A proline sits in a loop on the surface of the target, a bacterial phage-related protein, beside a helix that presents tyrosines and a lysine. Together, loop and helix form the site for a 91-residue helical minibinder. Every structure and binding outcome described here is computed by a model, and none is measured.

Target sequence: MFIVIIYEDKSGKSPVTEYIDDLDLKALTSKDSRIRLKKIYQYFELLKMYGSRAGLPASKHIEDDIWELRPTNDRFFYAYWKEDTFVILHHYIKKTQKAPRQEIEQAKRNLKDFLERSR

Starting binder sequence: SSLIEELIFLTENKIEDAEKAKTEEEVKKVIEDTLKILEKLRDDKGLTEDNLAKLEYFIHFLQVEFDDMNKNDVVEFTKYVLKALKNIAAQ

Co-folded model of the target and the binder:
């Protein structure tokens, strides 16, 4: 079983956590938000149980160290760190079949920041 | 013929069934049959740890997505299953 953690920037802010927290608040009054949130947690569990090597359909290798977890239309970029730990780096909502270059580059910047501060 | 060869043949038939499916009931039947194929192979004592983990992943993924898969999702998933069974057979 793997550990899954979520990236925080230098100020302790986590856009991924903020998205999930916003979704949790909306789930009080929105069925769509509840379903979306449940699916995200189910996919985090798949990653915890089977890792990235399980692959499609839940996960896809993108490039370099960057992988993508694919619950419905949510996309979470993640990378393996060490000691059976994955870090969730960045979130976006799918608009096309390919991950936008801008989103991949943000995940790479977040991974670099994470590795520099987690030595 | 071996169990894995038999399950490959059954899985190929399930892909065809999924492609021909006209109703949600027919799509669900393919999902259920695919799950039975995976479970039957999982119960075989001859699997490596890596192959068993792959089957368990597919079973768990299918349980998570059972109510949300459309016809195209089932066709694509069953093709991933077939590829995995062929890889196991080639080992």
């Amino acid at each position: 079983m793997f550990i899954v953690i979520i990236y925080e920037d230098k100020s302790g802010k986590s856009p991924v956590t903020e998205y999930i927290d916003d979704l949790d608040l909306k789930a009080l009054t929105s069925k769509d938000s509840r379903i979306r949130l449940k699916k995200i947690y189910q996919y985090f569990e798949l990653l915890k149980m089977y890792g990235s090597r399980a692959g499609l359909p839940a996960s896809k290798h993108i490039e370099d160290d960057i992988w993508e977890l694919r619950p419905t239309n949510d996309r979470f970029f993640y990378a393996y760190w060490k000691e059976d730990t994955f870090v969730i780096l960045h979130h976006y909502i799918k608009k096309t079949q390919k991950a936008p270059r801008q989103e991949i580059e943000q995940a790479k910047r977040n991974l670099k920041d994470f590795l520099e501060r987690s030595r | 013929s071996s169990l894995i060869e038999e399950l490959i043949f059954l899985t190929e038939n399930k892909i065809e069934d999924a492609e021909k499916a006209k109703t949600e009931e027919e799509v669900k039947k393919v999902i259920e049959d695919t799950l039975k194929i995976l479970e039957k192979l999982r119960d075989d004592k001859g699997l490596t740890e890596d192959n068993l983990a792959k089957l368990e992943y597919f079973i768990h993924f299918l349980q998570v997505e059972f109510d949300d898969m459309n016809k195209n999702d089932v066709v694509e998933f069953t093709k991933y299953v077939l590829k995995a069974l062929k890889n196991i057979a080639a080992q």

The proline is the target's P57, in a stretch of loop running from R53 to A58, and the adjoining helical surface spans K39 to Y50. The binder lays its helix 3 across both, while its helix 4 meets the loop. Each variant below is compared with the parent sequence, meaning the best design up to that point.

The first mutation is Y57→L, on binder helix 3. The binder's Y57 rests against target Y50, A54, L56, P57 and A58, and hydrogen bonds to the backbone of G55, L56 and A58. Introducing Y57→L is predicted to lower binding sharply, so the parent sequence stands. The model cannot place this variant with confidence, which leaves no new contacts to read. Leucine is shorter than tyrosine and has neither ring nor hydroxyl, so it probably cannot fill the same space or satisfy the loop's polar backbone.

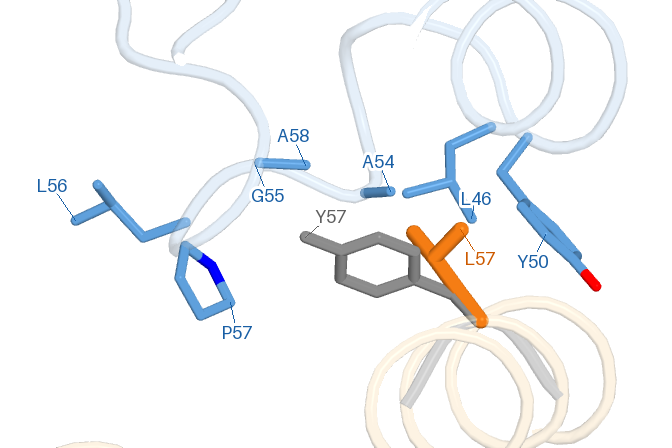
Y57→L is laid onto the parent's pose, with the old side chain in gray, the new one in orange, and target L46, Y50 and A54 through A58 in blue. Only one of the repeated predictions is pictured each time, with dashes for its possible hydrogen bonds; the description keeps to bonds found in a majority of the models.

Further along helix 3 comes V64→E. The binder's valine lies against target Q42, and its backbone hydrogen bonds to target K39. Set against the parent sequence, the V64→E variant is expected to bind far more weakly, and it is dropped. No reliable arrangement of the complex emerges. A nearby lysine can make glutamate look attractive, but a charged group pays heavily for shedding water, and that cost may dominate where helices press together.

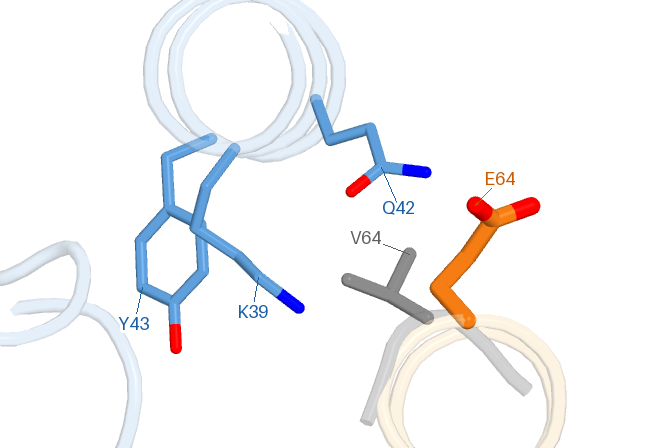
V64→E is superimposed on the parent's pose beside target K39, Q42 and Y43.

On binder helix 4, Y80→E replaces a tyrosine that touches target L56 and P57. For Y80→E, computed binding is higher, and this variant becomes the parent sequence. The glutamate keeps the contact with L56 and gives up the one with P57. Removing the bulky ring may ease the fit against the loop, or an acid may suit the local surroundings, though the contacts do not settle which.

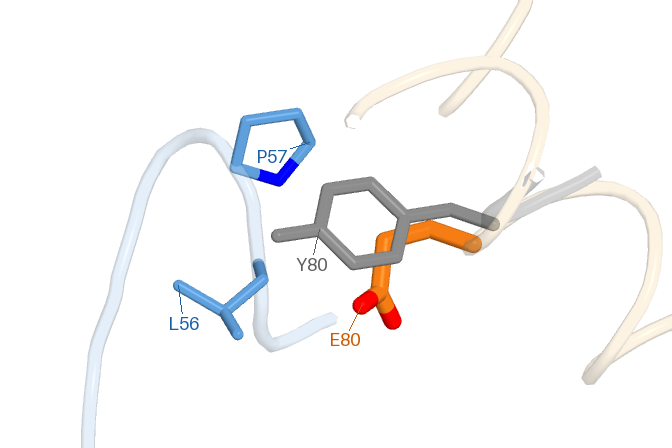
Binder position 80 is shown for Y80→E, next to target L56 and P57.

With E80 in place, Y57→M swaps the binder tyrosine that lies along the target loop and bonds to its backbone for a long, flexible, nonpolar side chain. Per the model, Y57→M probably lowers affinity by a wide margin, and tyrosine stays. Methionine still reaches target Y50 and A54, but the packing against L56, P57 and A58 is gone, along with the hydrogen bonds. Hydrophobic length alone seems a poor substitute for a flat ring with a polar tip.

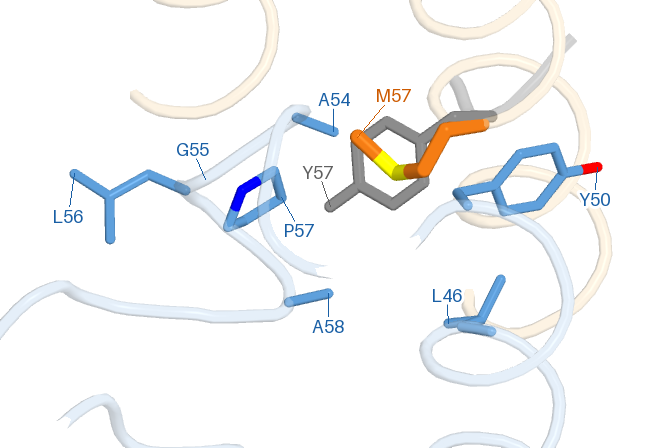
Y57→M appears among target L46, Y50, A54, G55, L56, P57 and A58.

The mutation V64→I adds one carbon to the binder valine that touches target Q42 and bonds through its backbone to K39. The predicted effect on binding, judged against the parent sequence, is an improvement, so I64 is carried forward alongside E80. Isoleucine nestles against target K39, Q42 and L46, although the backbone hydrogen bond is no longer seen. Elsewhere, binder Y57 gains packing with target L46 and G55 and loses it with P57, while binder K54 moves its hydrogen bond from the backbone of target A54 to that of R53. The likely benefit is a fuller nonpolar fit against the target helix. Even lysine and glutamine offer hydrocarbon stems for such packing.

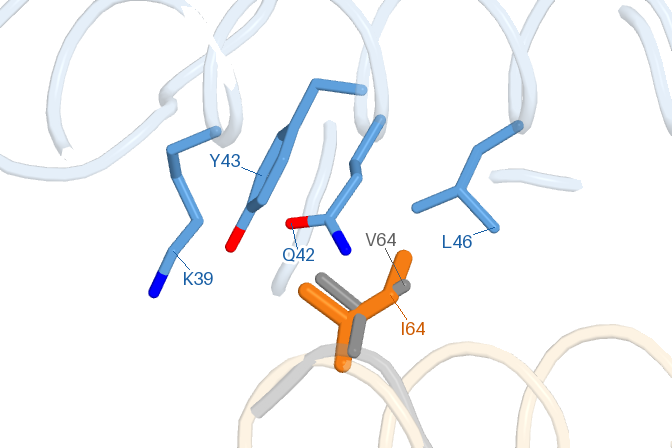
V64→I is drawn with target K39, Q42, Y43 and L46.

Next, L55→A trims a leucine on binder helix 3 that has no lasting contact with the target. The model suggests that L55→A may leave the binder about as potent as the parent sequence, which is retained. Alanine makes no stable contact either. Binder K54 returns to the backbone of target A54, and binder Y57 trades packing on G55 for P57. Because these shifts come with no clear change in outcome, they probably represent nearly equivalent ways of sitting on the loop.

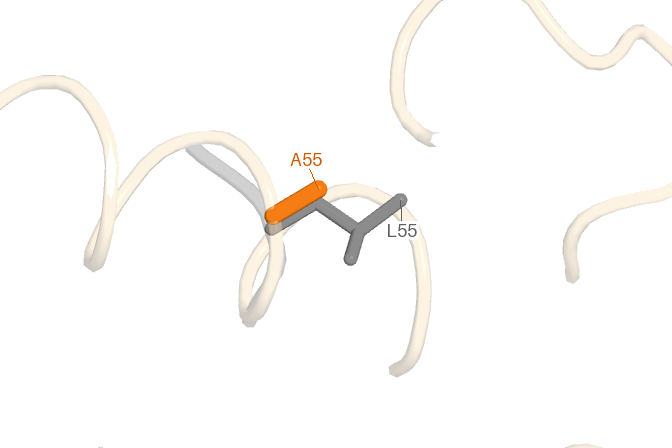
L55→A is shown on the binder, with no target residue near enough to draw.

The I64→E variant puts an acid where the binder's isoleucine meets target K39, Q42 and L46. Introducing it is predicted to cut binding severely, and isoleucine is kept. The model finds no trustworthy docking arrangement. Glutamate has now fared badly in place of both valine and isoleucine, which strengthens the inference that this spot needs a nonpolar surface.

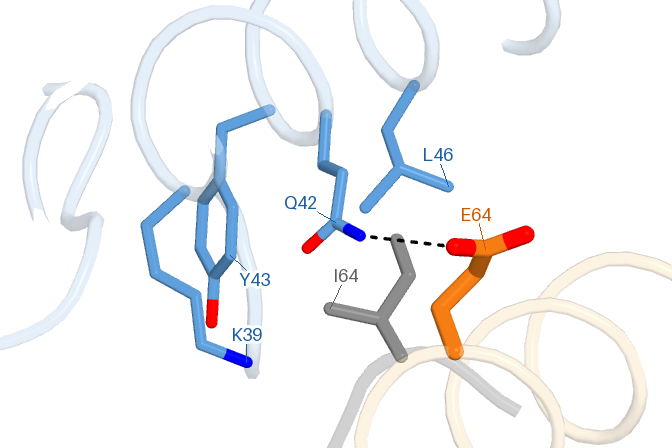
Target K39, Q42, Y43 and L46 surround the site of I64→E.

In E56→Y, an aromatic ring replaces a glutamate on binder helix 3 that leans on target Y50. So, how does the variant compare with the parent sequence? They bind about the same in the model, and E56 remains. The new tyrosine also leans on Y50, while binder K54 loses its hydrogen bond to the backbone of target R53. Bringing aromatic rings together apparently offers no net gain here.

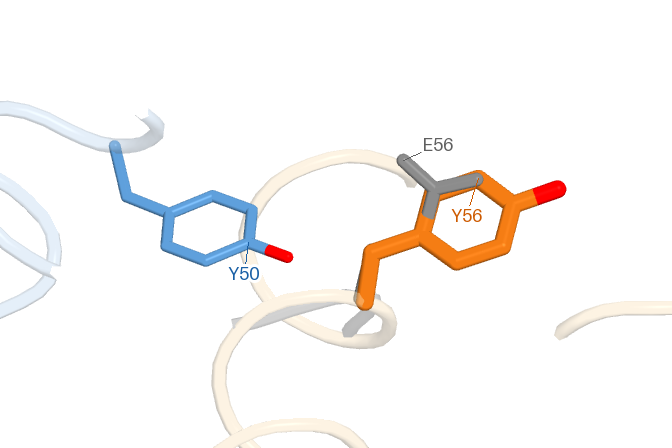
E56→Y is shown beside target Y50.

The mutation D50→K reverses a charge on binder helix 3, where the aspartate touches target R53 and forms a salt bridge with it. For D50→K, predicted binding is essentially steady, and the parent sequence is unchanged. The lysine now places a positive charge near the arginine, and binder K54 and Y57 shift as they do with L55→A. One plausible reading is that water screens this pair and the long side chains can bend apart, so that neither attraction nor repulsion counts for much.

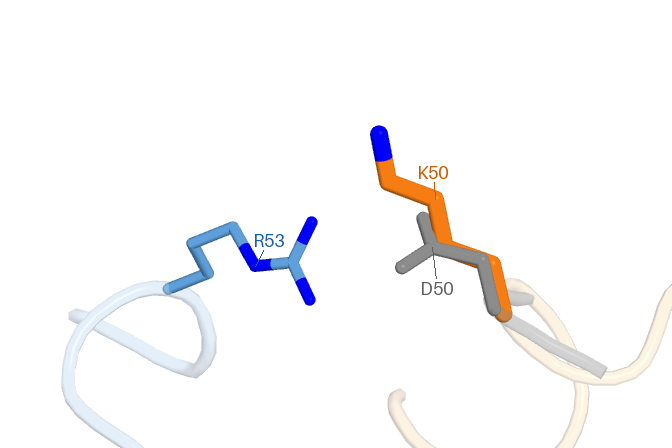
D50→K is pictured with target R53.

With I64→N, a neutral amide takes the place of the binder isoleucine lying against target K39, Q42 and L46. According to the model, I64→N probably reduces affinity greatly, and it is set aside. The position of this variant on the target is too uncertain to interpret. Since asparagine is uncharged, negative charge cannot explain all the losses at position 64. Polarity, with the loss of nonpolar packing, accounts better for both asparagine and glutamate.

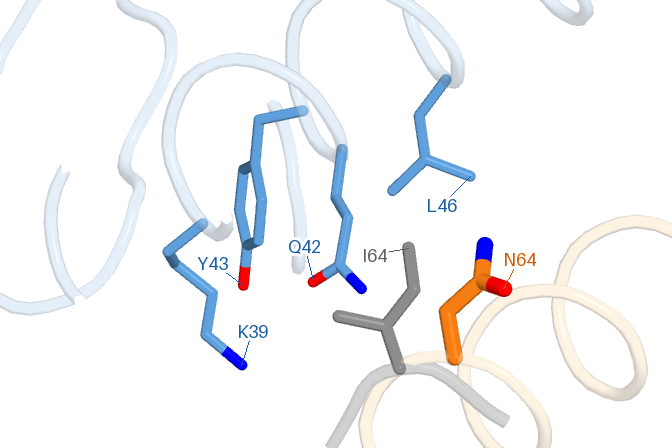
I64→N is displayed against target K39, Q42, Y43 and L46.

Another charge reversal, E56→K, alters the binder glutamate next to target Y50. Its computed effect on binding, relative to the parent sequence, is neutral, and it is not adopted. Lysine rests on Y50 in turn, and the other contacts hold. An acid, a base and an aromatic residue all perform similarly here, suggesting that this contact asks little of side-chain chemistry.

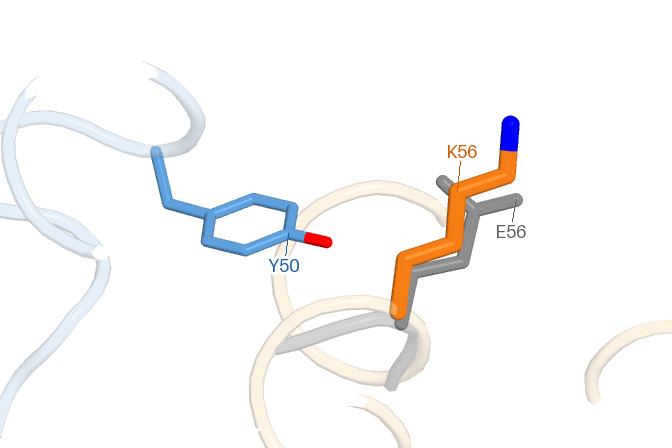
The side chains of E56→K appear alongside target Y50.

On binder helix 4, F77→H exchanges the phenylalanine touching target P57 for a smaller, more polar ring. By the prediction, F77→H may render the binder roughly as potent as the parent sequence, so F77 stays. Histidine preserves the proline contact. Meanwhile, binder I64 swaps its packing on target K39 for a backbone hydrogen bond, and binder K54 lets go of the backbone of target R53. Flat rings often sit well against proline, which may be why either residue serves.

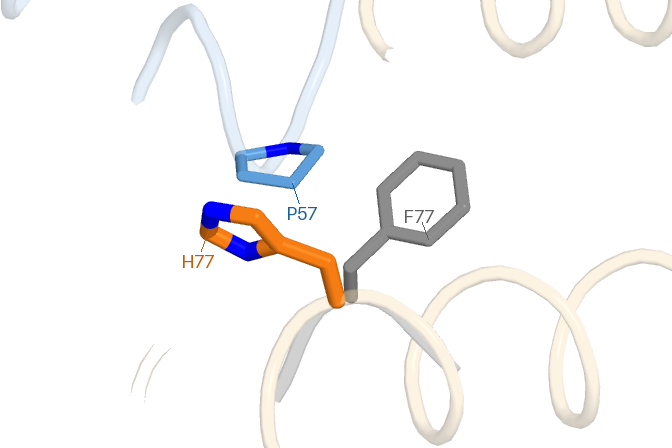
F77→H is drawn next to target P57.

The E80→M variant places a nonpolar chain where the binder's glutamate touches target L56. Introducing E80→M is expected to lower binding, and glutamate is retained. Methionine contacts both L56 and P57, as the original tyrosine does. Binder K54 and Y57 shift as in L55→A, and the salt bridge from binder D50 to target R53 disappears, but D50→K tolerates those same changes. The more consistent clue is that tyrosine and methionine both reach P57, both lack a charge, and both rank below glutamate. Either crowding or the missing acid could be responsible.

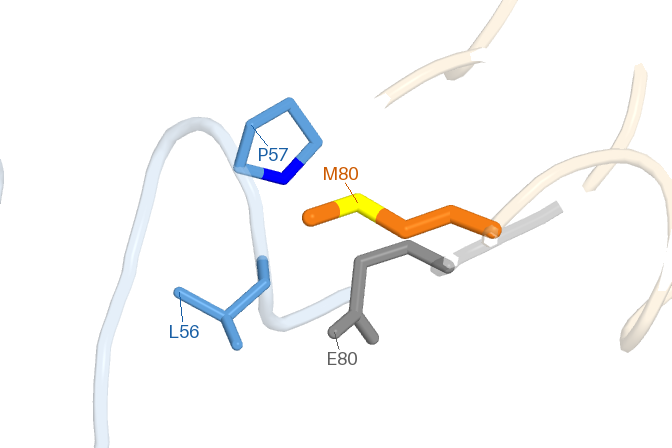
E80→M is shown with target L56 and P57.

One position earlier on binder helix 4, K79→E changes a lysine that has no persistent contact with the target. Side by side, the variant and the parent sequence are predicted to bind about equally, and K79 is kept. The glutamate likewise finds no regular partner, and the interface is undisturbed. This suggests that the advantage of E80 is local, since extra negative charge next door brings no similar gain.

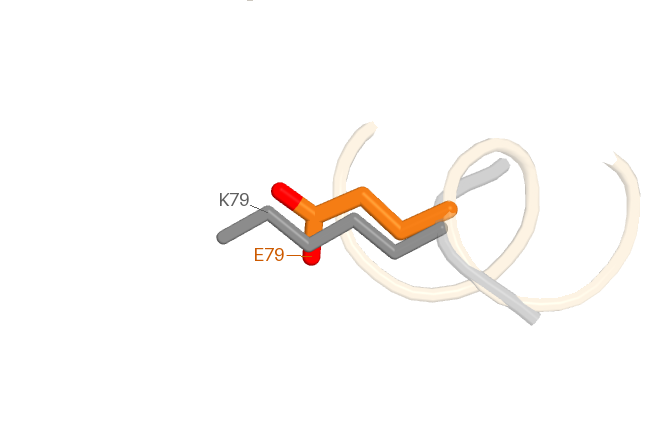
K79→E appears with no target residue within drawing range.

The mutation Y57→K substitutes a flexible, charged side chain for the binder tyrosine, which in the current parent touches target L46, Y50, R53, A54, G55, L56 and A58 and still bonds to the loop backbone. For Y57→K, modelled binding is far lower, and the variant is discarded. It yields no dependable bound structure. Lysine can donate hydrogen bonds, but it would presumably have to bury a charge to make them, and it lacks the ring's broad face. Together with leucine and methionine, it points to a need for tyrosine's combination of shape and neutral polarity.

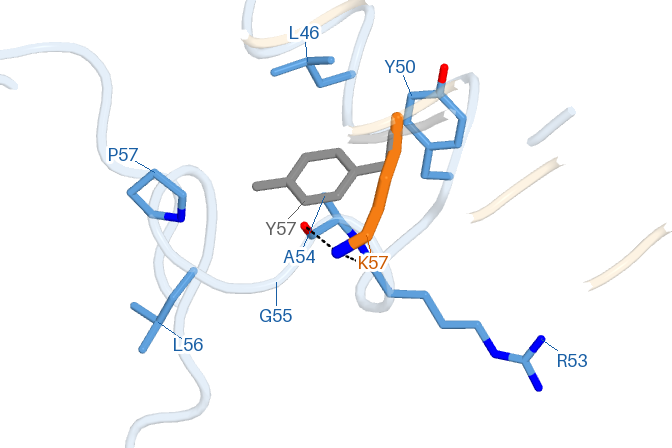
Y57→K is set among target L46, Y50 and R53 through P57.

Near the binder's amino terminus, S2→P changes a loop serine that makes no sustained contact with the target. Per the model, S2→P probably does not alter affinity appreciably, and serine remains. Proline does not engage the target either, and no other contact changes. Stiffening the backbone at this end of the chain seems to have little bearing on the interface.

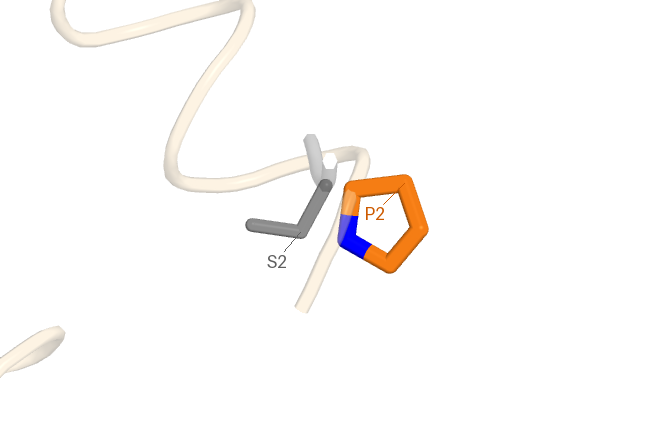
S2→P is shown without target residues, as none lies close by.

Back on binder helix 3, A53→Q lengthens an alanine that sits against target R53. The predicted effect on binding, compared with the parent sequence, is about neutral, so alanine is kept. Glutamine only grazes target M49 and Y50. Binder D50 loses its salt bridge to target R53, and binder E56 its contact with target Y50, while binder K54 moves to the backbone of target A54 and binder Y57 regains target P57. This part of the interface appears able to rearrange at little cost.

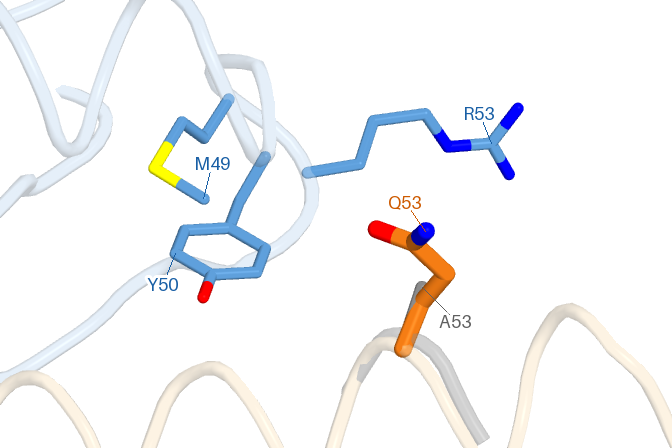
A53→Q is drawn near target M49, Y50 and R53.

The best design overall carries Y80→E and V64→I. It is predicted to bind far better than the starting binder, and its interface is modelled with confidence.

Final binder sequence: SSLIEELIFLTENKIEDAEKAKTEEEVKKVIEDTLKILEKLRDDKGLTEDNLAKLEYFIHFLQIEFDDMNKNDVVEFTKEVLKALKNIAAQ

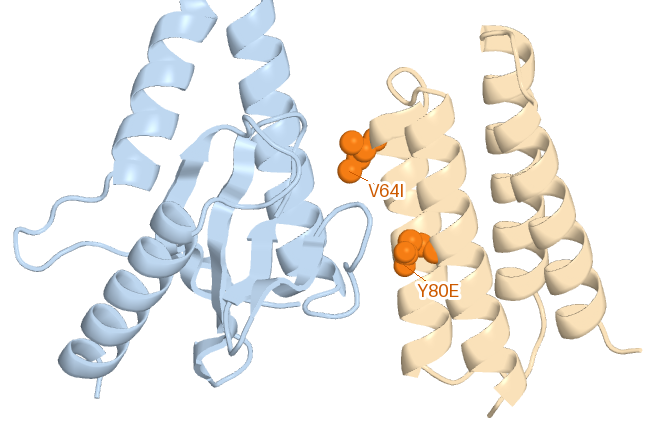
The whole final complex is shown with the target in pale blue, the binder in pale orange, and the side chains from V64→I and Y80→E as orange spheres.

Against this target, the predictions favor a binder anchored at its positions 57 and 64. Position 57 calls for tyrosine, which packs between the target's helix and loop while hydrogen bonding to the backbone of G55, L56 and A58. Position 64 calls for a branched nonpolar side chain against target K39, Q42 and L46, with isoleucine ahead of valine. At binder position 80, beside target L56, glutamate is preferred.

Binder H60 and F61 add packing around target Y50 and Y43, and binder E65 and D68 form salt bridges with target K39, but none of these is varied, so their importance is untested. Binder positions 50, 53, 56 and 77 accept the substitutions tried, as do positions 2, 55 and 79 outside the interface. The predictions argue against replacing the binder's Y57 with an aliphatic or charged side chain, putting a polar or acidic residue at 64, or placing a large, uncharged one such as tyrosine or methionine at 80.